The surface this binder covers is a mix of greasy and charged ground: one helix offering leucine, methionine and glutamate side chains, a neighboring strand, and a proline-bearing loop beside it. It belongs to a transcriptional regulator from the Rhizobium/Agrobacterium group.

Target sequence: MEADKQTVLLAEDDALVQMTLEEIMGDAGFNFVMVVTGQQAVDALEREPERFCALVTDIRMPGKLTGWDAAHRARELKPSLPVIYMTGDSAQEWRAHGVPDSVLLQKPFVPAQLVTALATLLNEAQTHMIHDPT

The binder is a small protein whose three helices do most of the touching.

Starting binder sequence: DLARALYEARQAFDSIFEQIRERRRRARRGPPPPPPPPDDRRFRDAGLPPGLMTDEEFDEQERFYYRVFQRVLRRIRRRFFGGRRRRRRRRRRR

Modelled complex:
């Protein structure tokens, strides 16, 4: 029913940011899958929609699909899925294109901000799942 | 190769440390940023914007990235140094 393991889908093409995210996930005790394009993120979500407890995605990655596209698809498959966007710039595009109830992180990250955002969103998603079983 | 990988890592971390320094400079110089537009529950920032961070929080951020940088350097060296160690043991054979 619910996945026992907390696996986060990470979409990021920059190797340094990937290693940063791996360090944070390891320290916080999350399992993760790393992908490097928006298409790979969508493919992973579509293949195993119940596997991931959250999506953390860079906005711009190689290929045609963006983090906006990956997040929108994620919410079509699992409407309450926690989504965290990563940006090196301003929040303006996020307000225009981000999915509802998502979180924006500015790079370079403050590690506690990512972990706190994940924990908060995961708790909120668990509450929704409990109150809306069908 | 090893030299290129180390150079690229250094350039990336120099860029990160410069971004942290720039955020620290902005936090010290300006008045607090104007309040964001009225919140819609649909959109949330994760924690403090850089202009509200203390010097101690900037120091902690720098220490974290320095630790990541050291880990990146170790991973690069382990990949090349391990193979390089076998080649460095040079066997005349030939």
């Amino acid at each position: 029913m619910e996945a026992d393991k907390q696996t986060v889908l990470l979409a990021e093409d920059d190797a340094l940011v990937q290693m940063t995210l791996e360090e944070i996930m390891g320290d916080a005790g999350f399992n993760f899958v790393m992908v490097v394009t928006g298409q790979q993120a969508v493919d992973a979500l579509e293949r195993e929609p119940e596997r991931f407890c959250a999506l953390v995605t860079d906005i711009r990655m190689p290929g045609k699909l963006t983090g906006w596209d990956a997040a929108h698809r994620a919410r079509e498959l699992k409407p309450s899925l926690p989504v965290i966007y990563m940006t090196g710039d301003s929040a303006q595009e996020w307000r225009a294109h981000g999915v509802p109830d998502s979180v924006l992180l500015q790079k370079p990250f403050v590690p506690a901000q990512l972990v706190t955002a994940l924990a908060t969103l995961l708790n909120e998603a668990q509450t929704h799942m409990i109150h809306d079983p069908t | 190769d090893l030299a290129r990988a180390l150079y690229e890592a250094r350039q990336a971390f120099d860029s990160i440390f410069e971004q942290i320094r720039e955020r620290r400079r902005r936090a010290r110089r300006g008045p607090p940023p104007p309040p964001p537009p009225p919140d819609d529950r649909r959109f949330r920032d994760a924690g403090l914007p850089p202009g509200l961070m203390t010097d101690e929080e900037f120091d902690e951020q720098e220490r974290f990235y320095y630790r990541v940088f050291q880990r990146v350097l170790r991973r690069i060296r382990r990949r090349f140094f391990g193979g390089r160690r076998r080649r460095r043991r040079r066997r005349r054979r030939r």

On the target, the first helix includes Leu16, Met19, Glu22 and Glu23, the strand runs through Leu104 and Leu105, and the loop holds Pro108 and Val110. Every structure here, and every verdict on whether a change raises, lowers or preserves binding, is computed, not measured. Each variant is compared with the running best, which at first is the starting binder.

### Variant 1: positions 42 and 75

Would a variant with arginine 42 to glutamine and arginine 75 to glutamine bind the target less well than the running best? In the binder, Arg42 rests on the target's Pro100 and pairs backbone to backbone with Asp101. Arg75 lies on Met19 and forms a salt bridge with Glu22.

Yes, less well, by prediction, so the running best stays. The model settles on no reliable placement for either glutamine. Glutamine carries no charge, so losing the Glu22 salt bridge may be part of the cost.

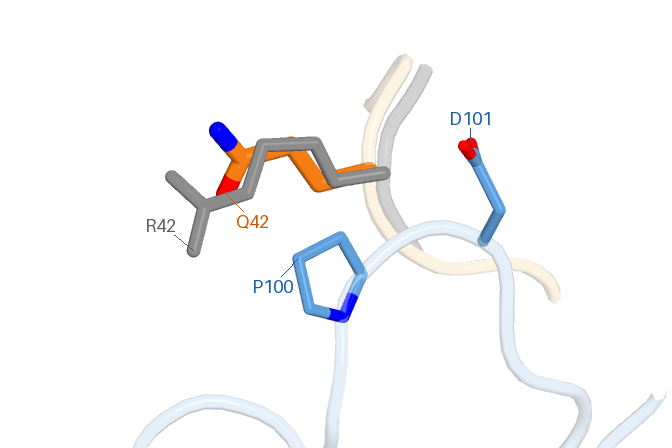
Close-up of arginine 42 to glutamine, with the old side chain gray, the new one orange and the target's Pro100 and Asp101 blue. The close-ups each come from a single predicted structure, whose polar contacts are dashed; the discussion ignores those that don't recur across predictions.

### Variant 2: positions 19 and 46

Relative to the running best, is the variant with glutamine 19 to arginine and alanine 46 to phenylalanine a tighter or a looser binder? Gln19 sits against the target's Pro108. Ala46 touches Leu105, and its backbone hydrogen-bonds with Leu104 and Gln113.

Looser, the prediction says, and neither change is kept. The new side chains have no trustworthy pose. Phenylalanine is far bulkier than alanine, so crowding at position 46 is a plausible cause, though the two changes are not separated.

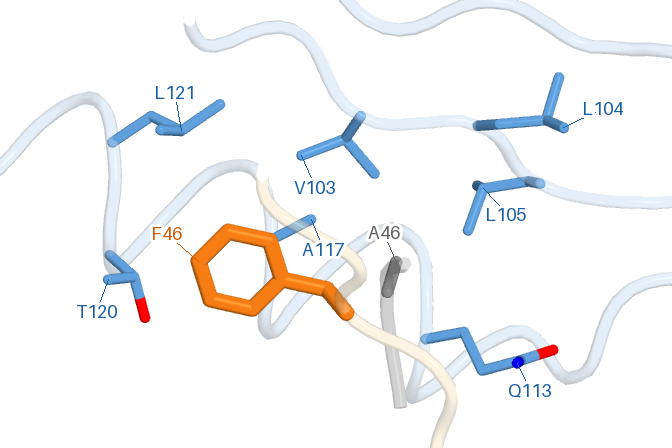
Close-up of alanine 46 to phenylalanine, with target residues including Leu104, Leu105 and Gln113.

### Variant 3: positions 13 and 43

What do phenylalanine 13 to isoleucine and phenylalanine 43 to histidine, made together, do to the interaction with the target? Phe13 leans on the target's Leu16, while Phe43 covers Trp94 and Gly98.

They are predicted to loosen it, and the running best is unchanged. Again the modelled positions of the new residues are too uncertain to read. Isoleucine gives up the aromatic ring that met Leu16, which may cost something, but the histidine could equally be to blame.

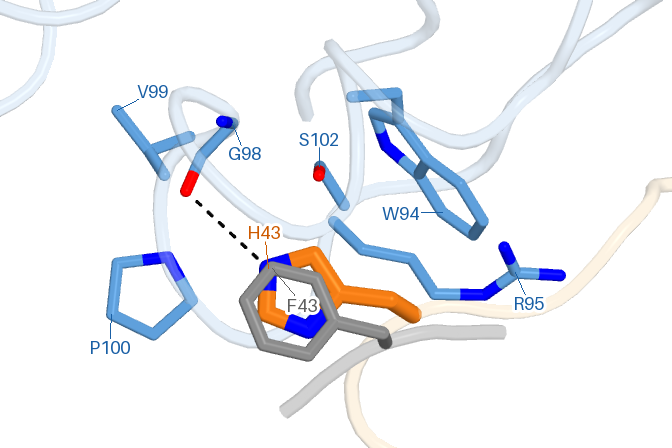
Close-up of phenylalanine 43 to histidine, with target residues including Trp94, Gly98 and Pro100.

### Variant 4: positions 44 and 46

Does pairing arginine 44 to lysine with alanine 46 to asparagine damage binding? Arg44 makes backbone-to-backbone hydrogen bonds with the target's Ser102 and Leu104 and a salt bridge with Glu124. Ala46 still has the Leu105, Leu104 and Gln113 contacts described above.

It does: binding is predicted to suffer, and both changes are dropped. No dependable pose shows what replaces the old contacts. Lysine keeps the positive charge, so the larger, polar asparagine beside greasy Leu105 is the likelier problem, though this is only an inference.

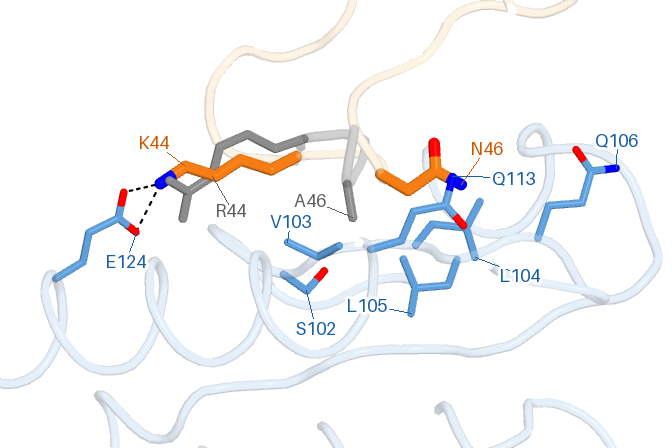
Close-up of arginine 44 to lysine and alanine 46 to asparagine, with target residues including Ser102, Leu104, Leu105 and Glu124.

### Variant 5: positions 43 and 72

Is the variant with phenylalanine 43 to tyrosine and valine 72 to leucine predicted to be an improvement on the running best? Phe43 covers the target's Trp94 and Gly98; Val72 touches only Met19.

Yes, an improvement, and both changes carry forward. Tyr43 keeps its neighbors and adds a hydrogen bond to the backbone of Gly98. Leu72 now reaches Ala15, Leu16 and Met19. Elsewhere, the binder's Arg67 loses its salt bridge with Glu23. Leucine's larger greasy side chain probably suits this patch, but the tyrosine may share the credit.

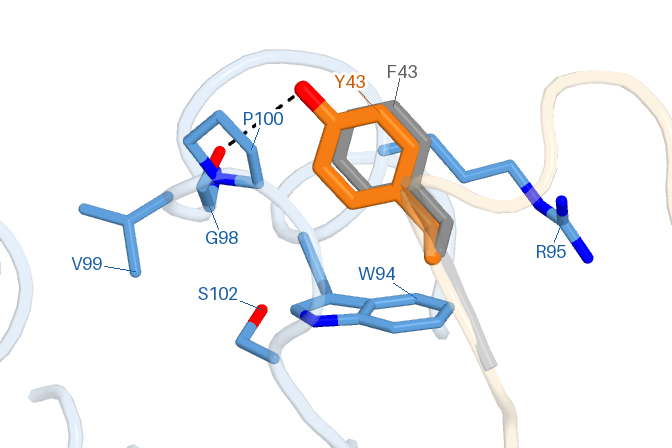
Close-up of phenylalanine 43 to tyrosine, with target residues including Trp94, Gly98 and Pro100.

### Variant 6: positions 61 and 85

Would the variant with glutamine 61 to alanine and arginine 85 to alanine bind the target less well than the running best? Gln61 touches the target's Val110 and hydrogen-bonds to the backbone of Pro108. Arg85 has no lasting contact.

Yes, less well, according to the model; the running best stands. Ala61 still meets Val110 but has no polar side chain to make the hydrogen bond, a likely part of the loss. Binder residues Ile20, Arg23 and Tyr65 also come away from Pro108.

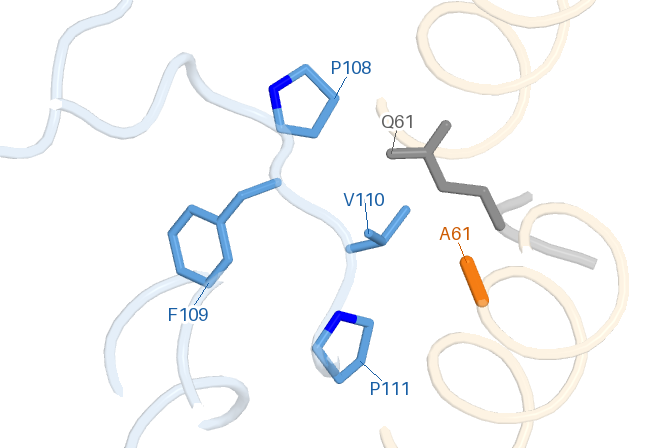
Close-up of glutamine 61 to alanine, with the target's Pro108, Phe109, Val110 and Pro111.

### Variant 7: positions 48 and 71

Is the variant with leucine 48 to glutamine and arginine 71 to aspartate a tighter or a looser binder than the running best? Leu48 rests on the target's Gln113. Arg71 lies along Glu23 and forms a salt bridge with it.

Much looser, by prediction, and neither change is kept. The new residues cannot be placed with confidence. Aspartate puts a negative charge where a positive one faced Glu23, so repulsion is a reasonable suspicion.

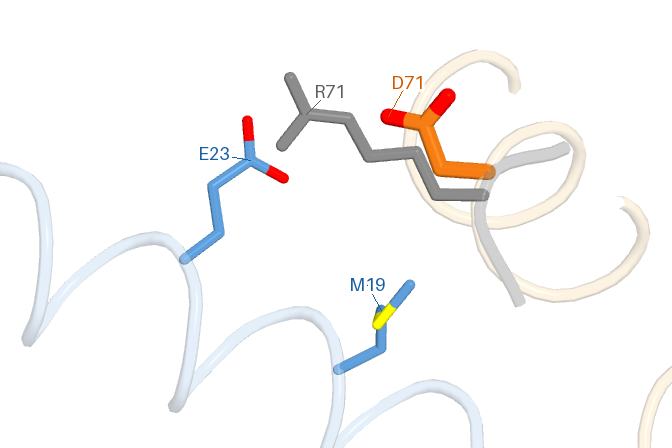
Close-up of arginine 71 to aspartate, with the target's Met19 and Glu23.

### Variant 8: positions 20 and 39

What do isoleucine 20 to valine and aspartate 39 to alanine do to the interaction? Ile20 sits against the target's Pro108; Asp39 has no stable contact.

They are predicted to loosen it badly, and the running best remains. Yet Val20 still meets Pro108, and Ala39 touches nothing, as before. The whole binder shifts, and Arg44 loses its salt bridge with the target's Glu124. The contacts at the changed positions do not explain so large a drop.

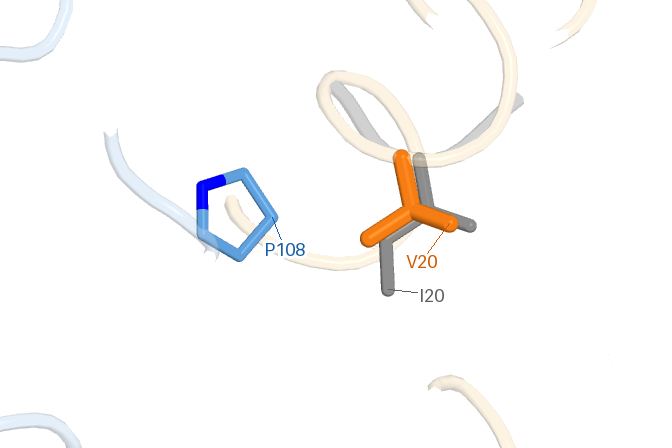
Close-up of isoleucine 20 to valine, with the target's Pro108.

### Variant 9: positions 12 and 48

Does combining alanine 12 to serine with leucine 48 to glutamine damage binding? Ala12 touches the target's Leu16, and Leu48 rests on Gln113.

It doesn't; binding is predicted to improve, and both changes join the running best. Ser12 keeps Leu16 and gains a hydrogen bond to Asp14, while Gln48 has only a faint contact with Gln113. Serine's small polar side chain may suit the spot beside Asp14, though the pair was judged together.

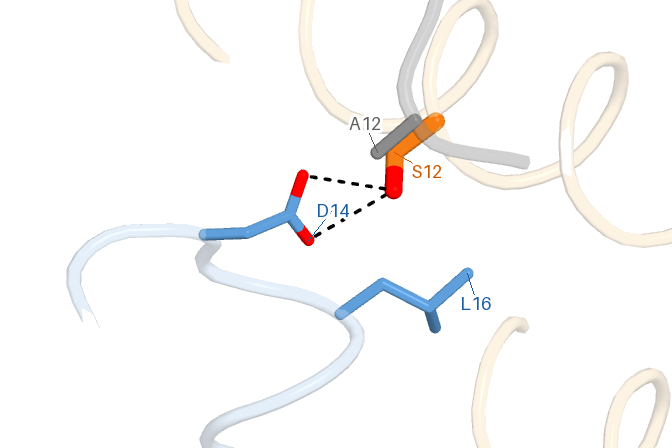
Close-up of alanine 12 to serine, with the target's Asp14 and Leu16.

### Variant 10: positions 23 and 71

Is the variant with arginine 23 to lysine and arginine 71 to alanine predicted to be an improvement on the running best? Arg23 touches the target's Pro108 and hydrogen-bonds to the backbone of Lys107 and Pro108. Arg71 touches Met19 and forms a salt bridge with Glu23.

No, roughly equal, so the running best is retained. Lys23 only brushes Gln106, Lys107 and Pro108, and Ala71 only grazes Met19. The lost contacts would suggest a cost, and the model does not show what offsets it.

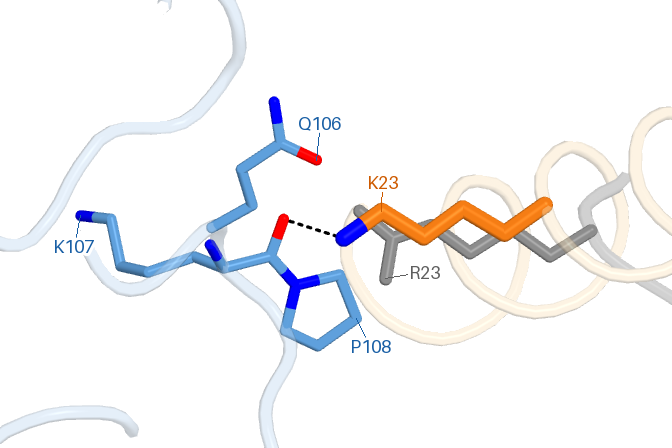
Close-up of arginine 23 to lysine, with the target's Gln106, Lys107 and Pro108.

### Variant 11: positions 43 and 69

Would the variant with tyrosine 43 to histidine and phenylalanine 69 to isoleucine bind less well than the running best? In the current model Tyr43 has only light contact with the target's Trp94 and Arg95. Phe69 sits on Leu16.

Yes, far less well, by prediction; both changes are discarded. Oddly, His43 gains contact with Trp94 and Gly98 and hydrogen bonds to the backbone of Gly98 and Val99, while Ile69 keeps Leu16. The binder's Phe13 does lose Leu16, but that alone hardly explains the size of the fall.

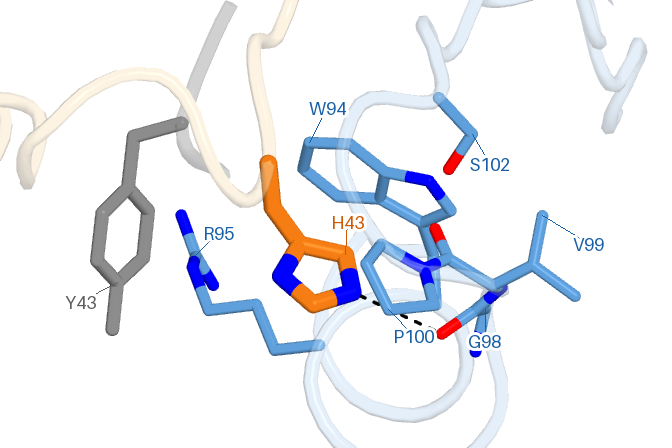
Close-up of tyrosine 43 to histidine, with target residues including Trp94, Gly98 and Val99.

### Variant 12: positions 43 and 61

Is the variant with tyrosine 43 to aspartate and glutamine 61 to asparagine a tighter or a looser binder than the running best? Tyr43 lightly meets the target's Trp94 and Arg95, and Gln61 rests on Val110.

Neither; predicted affinity matches, and the running best is kept. Asp43 has no firm contact, and Asn61 only skims Phe109 and Val110. Since Tyr43 was contributing little contact, there was perhaps little to lose there.

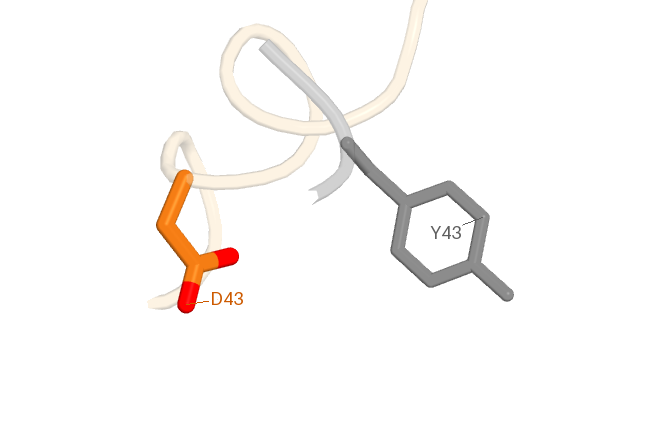
Close-up of tyrosine 43 to aspartate, the old binder laid onto the new pose, with no target residue close enough to be drawn.

### Variant 13: positions 19 and 42

What do glutamine 19 to asparagine and arginine 42 to alanine do to the interaction? Gln19 sits on the target's Pro108, and Arg42 hydrogen-bonds to the backbone of Gly98.

Nothing notable; the interaction is predicted to hold, and the running best stays. Asn19 keeps Pro108, Ala42 touches nothing, and the binder's Tyr65 gains Thr20. The hydrogen bond from Arg42 seems to matter little in this setting.

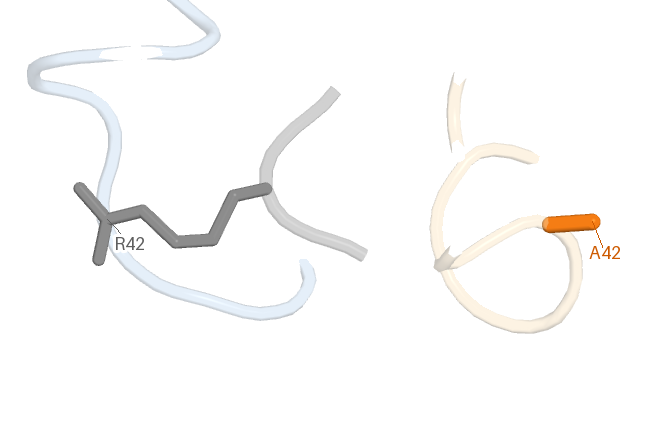
Close-up of arginine 42 to alanine, the old binder laid onto the new pose, with no target residue close enough to be drawn.

### Variant 14: positions 19 and 53

Does joining glutamine 19 to threonine with methionine 53 to arginine damage binding? Gln19 rests on the target's Pro108; Met53 has no settled contact.

It doesn't; binding is predicted to improve, and both changes enter the running best. Thr19 still meets Pro108, and Arg53 touches nothing steadily. The binder's Pro49 gains Leu105, while Ala46 loses its backbone hydrogen bond with Leu104. These mixed shifts do not account clearly for the gain.

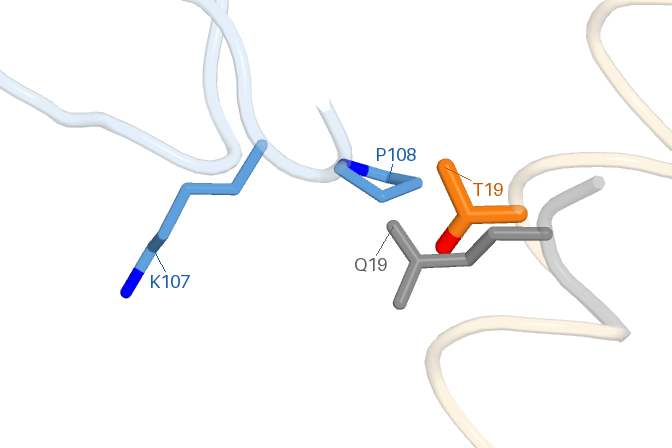
Close-up of glutamine 19 to threonine, with the target's Lys107 and Pro108.

### Variant 15: positions 48 and 72

Is the variant with glutamine 48 to leucine and leucine 72 to valine predicted to be an improvement on the running best? Gln48 lightly touches the target's Ala91, Arg95 and Leu104. Leu72 covers Ala15, Leu16 and Met19.

No, a large step backward, and neither change is adopted. Leu48 brushes only Gln113. Val72 keeps all three neighbors, but the binder shifts and Ser12 loses Leu16. Valine is smaller than leucine and may fill the greasy patch less well, though Leu48 could also contribute.

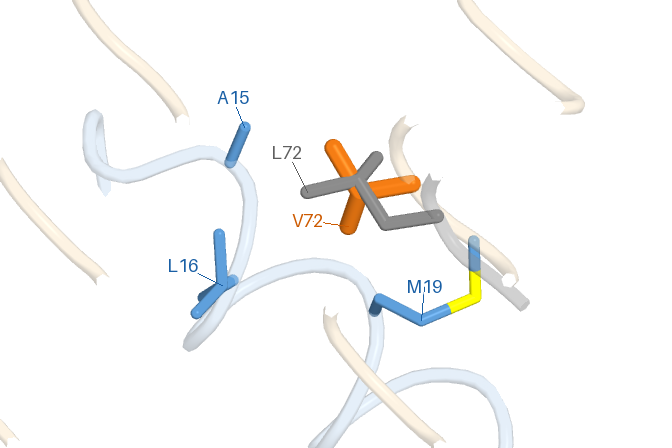
Close-up of leucine 72 to valine, with the target's Ala15, Leu16 and Met19.

### Variant 16: positions 16, 37 and 51

Would the variant with isoleucine 16 to threonine, proline 37 to glycine and glycine 51 to proline bind less well than the running best? Ile16 touches the target's Leu16 and Pro108. Pro37 and Gly51 make no steady contact.

No, it is predicted to bind better, and all three changes carry forward. Thr16 keeps only Pro108, and positions 37 and 51 still touch nothing. Nearby, Gln48 gains Leu104 and Leu52 gains Val110. Those gains may help, but nothing shows which change brings them.

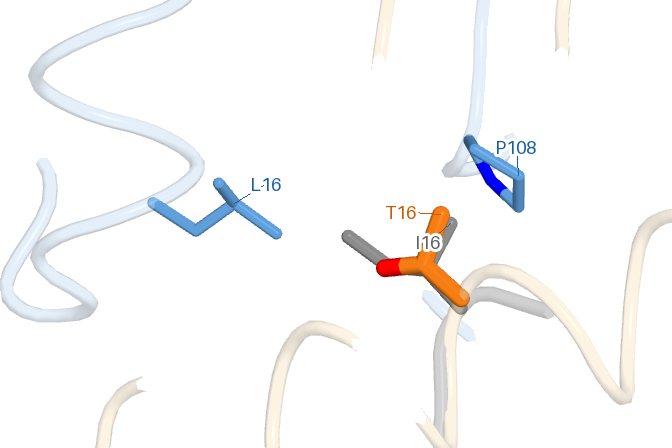
Close-up of isoleucine 16 to threonine, with the target's Leu16 and Pro108.

### Variant 17: positions 13, 61 and 68

Is the variant with phenylalanine 13 to leucine, glutamine 61 to arginine and valine 68 to isoleucine tighter or looser than the running best? Phe13 grazes the target's Leu16. Gln61 touches Val110 and hydrogen-bonds to the backbone of Pro108. Val68 covers Met19 and Thr20.

Far looser, by prediction, so all three are rejected. Leu13 still grazes Leu16, Arg61 adds a hydrogen bond to Gln113, and Ile68 meets Leu16, Met19 and Glu23. But the binder shifts, and its Pro50 loses a backbone hydrogen bond to Gln113. The richer local contacts do not explain the loss.

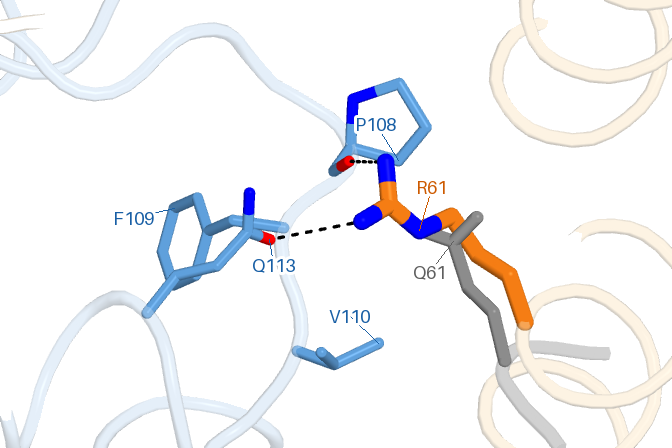
Close-up of glutamine 61 to arginine, with the target's Pro108, Phe109, Val110 and Gln113.

### Variant 18: positions 23 and 64

What do arginine 23 to glutamate and phenylalanine 64 to tyrosine do to the interaction? The binder's Arg23 hydrogen-bonds to the backbone of the target's Lys107 and Pro108. Phe64 covers Thr20, Glu23, Ile24 and Pro111.

They are predicted to loosen it, and the running best stands. The binder's new Glu23 touches nothing firmly, and Tyr64 keeps only Thr20 and Pro111. Tyrosine's added polar group may fit this greasy contact less well, but the loss of Arg23 is an equally fair suspect.

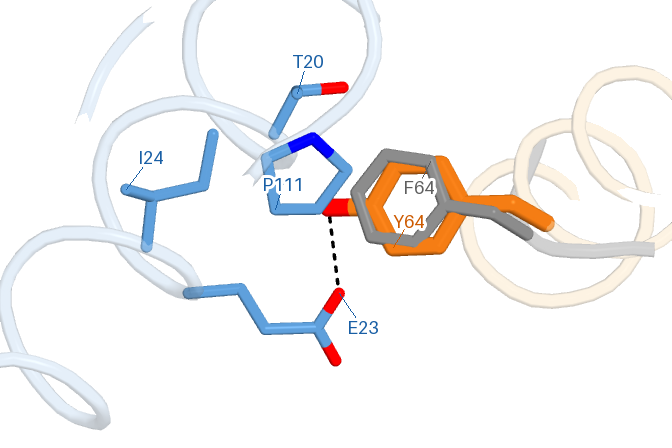
Close-up of phenylalanine 64 to tyrosine, with the target's Thr20, Glu23, Ile24 and Pro111.

### The best design

The best design overall is variant 16, with the changes it inherited from variants 5, 9 and 14. It is predicted to bind far better than the starting binder.

Final binder sequence: DLARALYEARQSFDSTFETIRERRRRARRGPPPPPPGPDDRRYRDAGQPPPLRTDEEFDEQERFYYRVFQRLLRRIRRRFFGGRRRRRRRRRRR

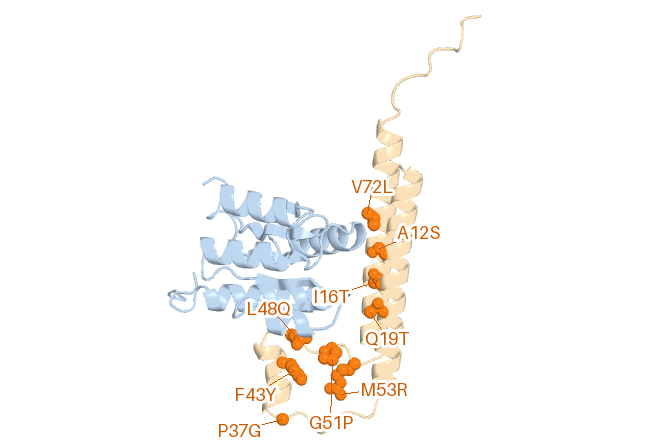
The whole final complex, target pale blue and binder pale orange, with the side chains that differ from the start as orange spheres.

### What this target wants from a binder

Against the target's Ala15, Leu16 and Met19, the predictions favor a large greasy side chain at binder position 72: leucine arrives in a gain, and its return to valine comes with a large loss. Both tests included a second change. Phenylalanine at 13, 64 and 69 is the safer choice, since every replacement tried sits in a losing variant, though never alone.

Near Glu22 and Glu23, the predictions favor arginine at 75 and 71 and warn against acid at 71; alanine there is tolerated in one pairing. At 23, beside Lys107 and Pro108, arginine or lysine looks safer than glutamate.

Around Pro108, threonine at 16 and 19 is compatible with gains. Isoleucine is best kept at 20, for reasons the contacts leave unclear. Serine at 12 offers a small polar partner for Asp14.

Beside Leu105, position 46 favors small alanine; phenylalanine and asparagine both appear in losing variants. Glutamine at 61 is a sound default, with asparagine tolerated, and alanine and arginine linked to losses. Position 43 accepts tyrosine or aspartate, but histidine fares poorly twice. Throughout, more contacts at a changed residue do not guarantee a better predicted binder.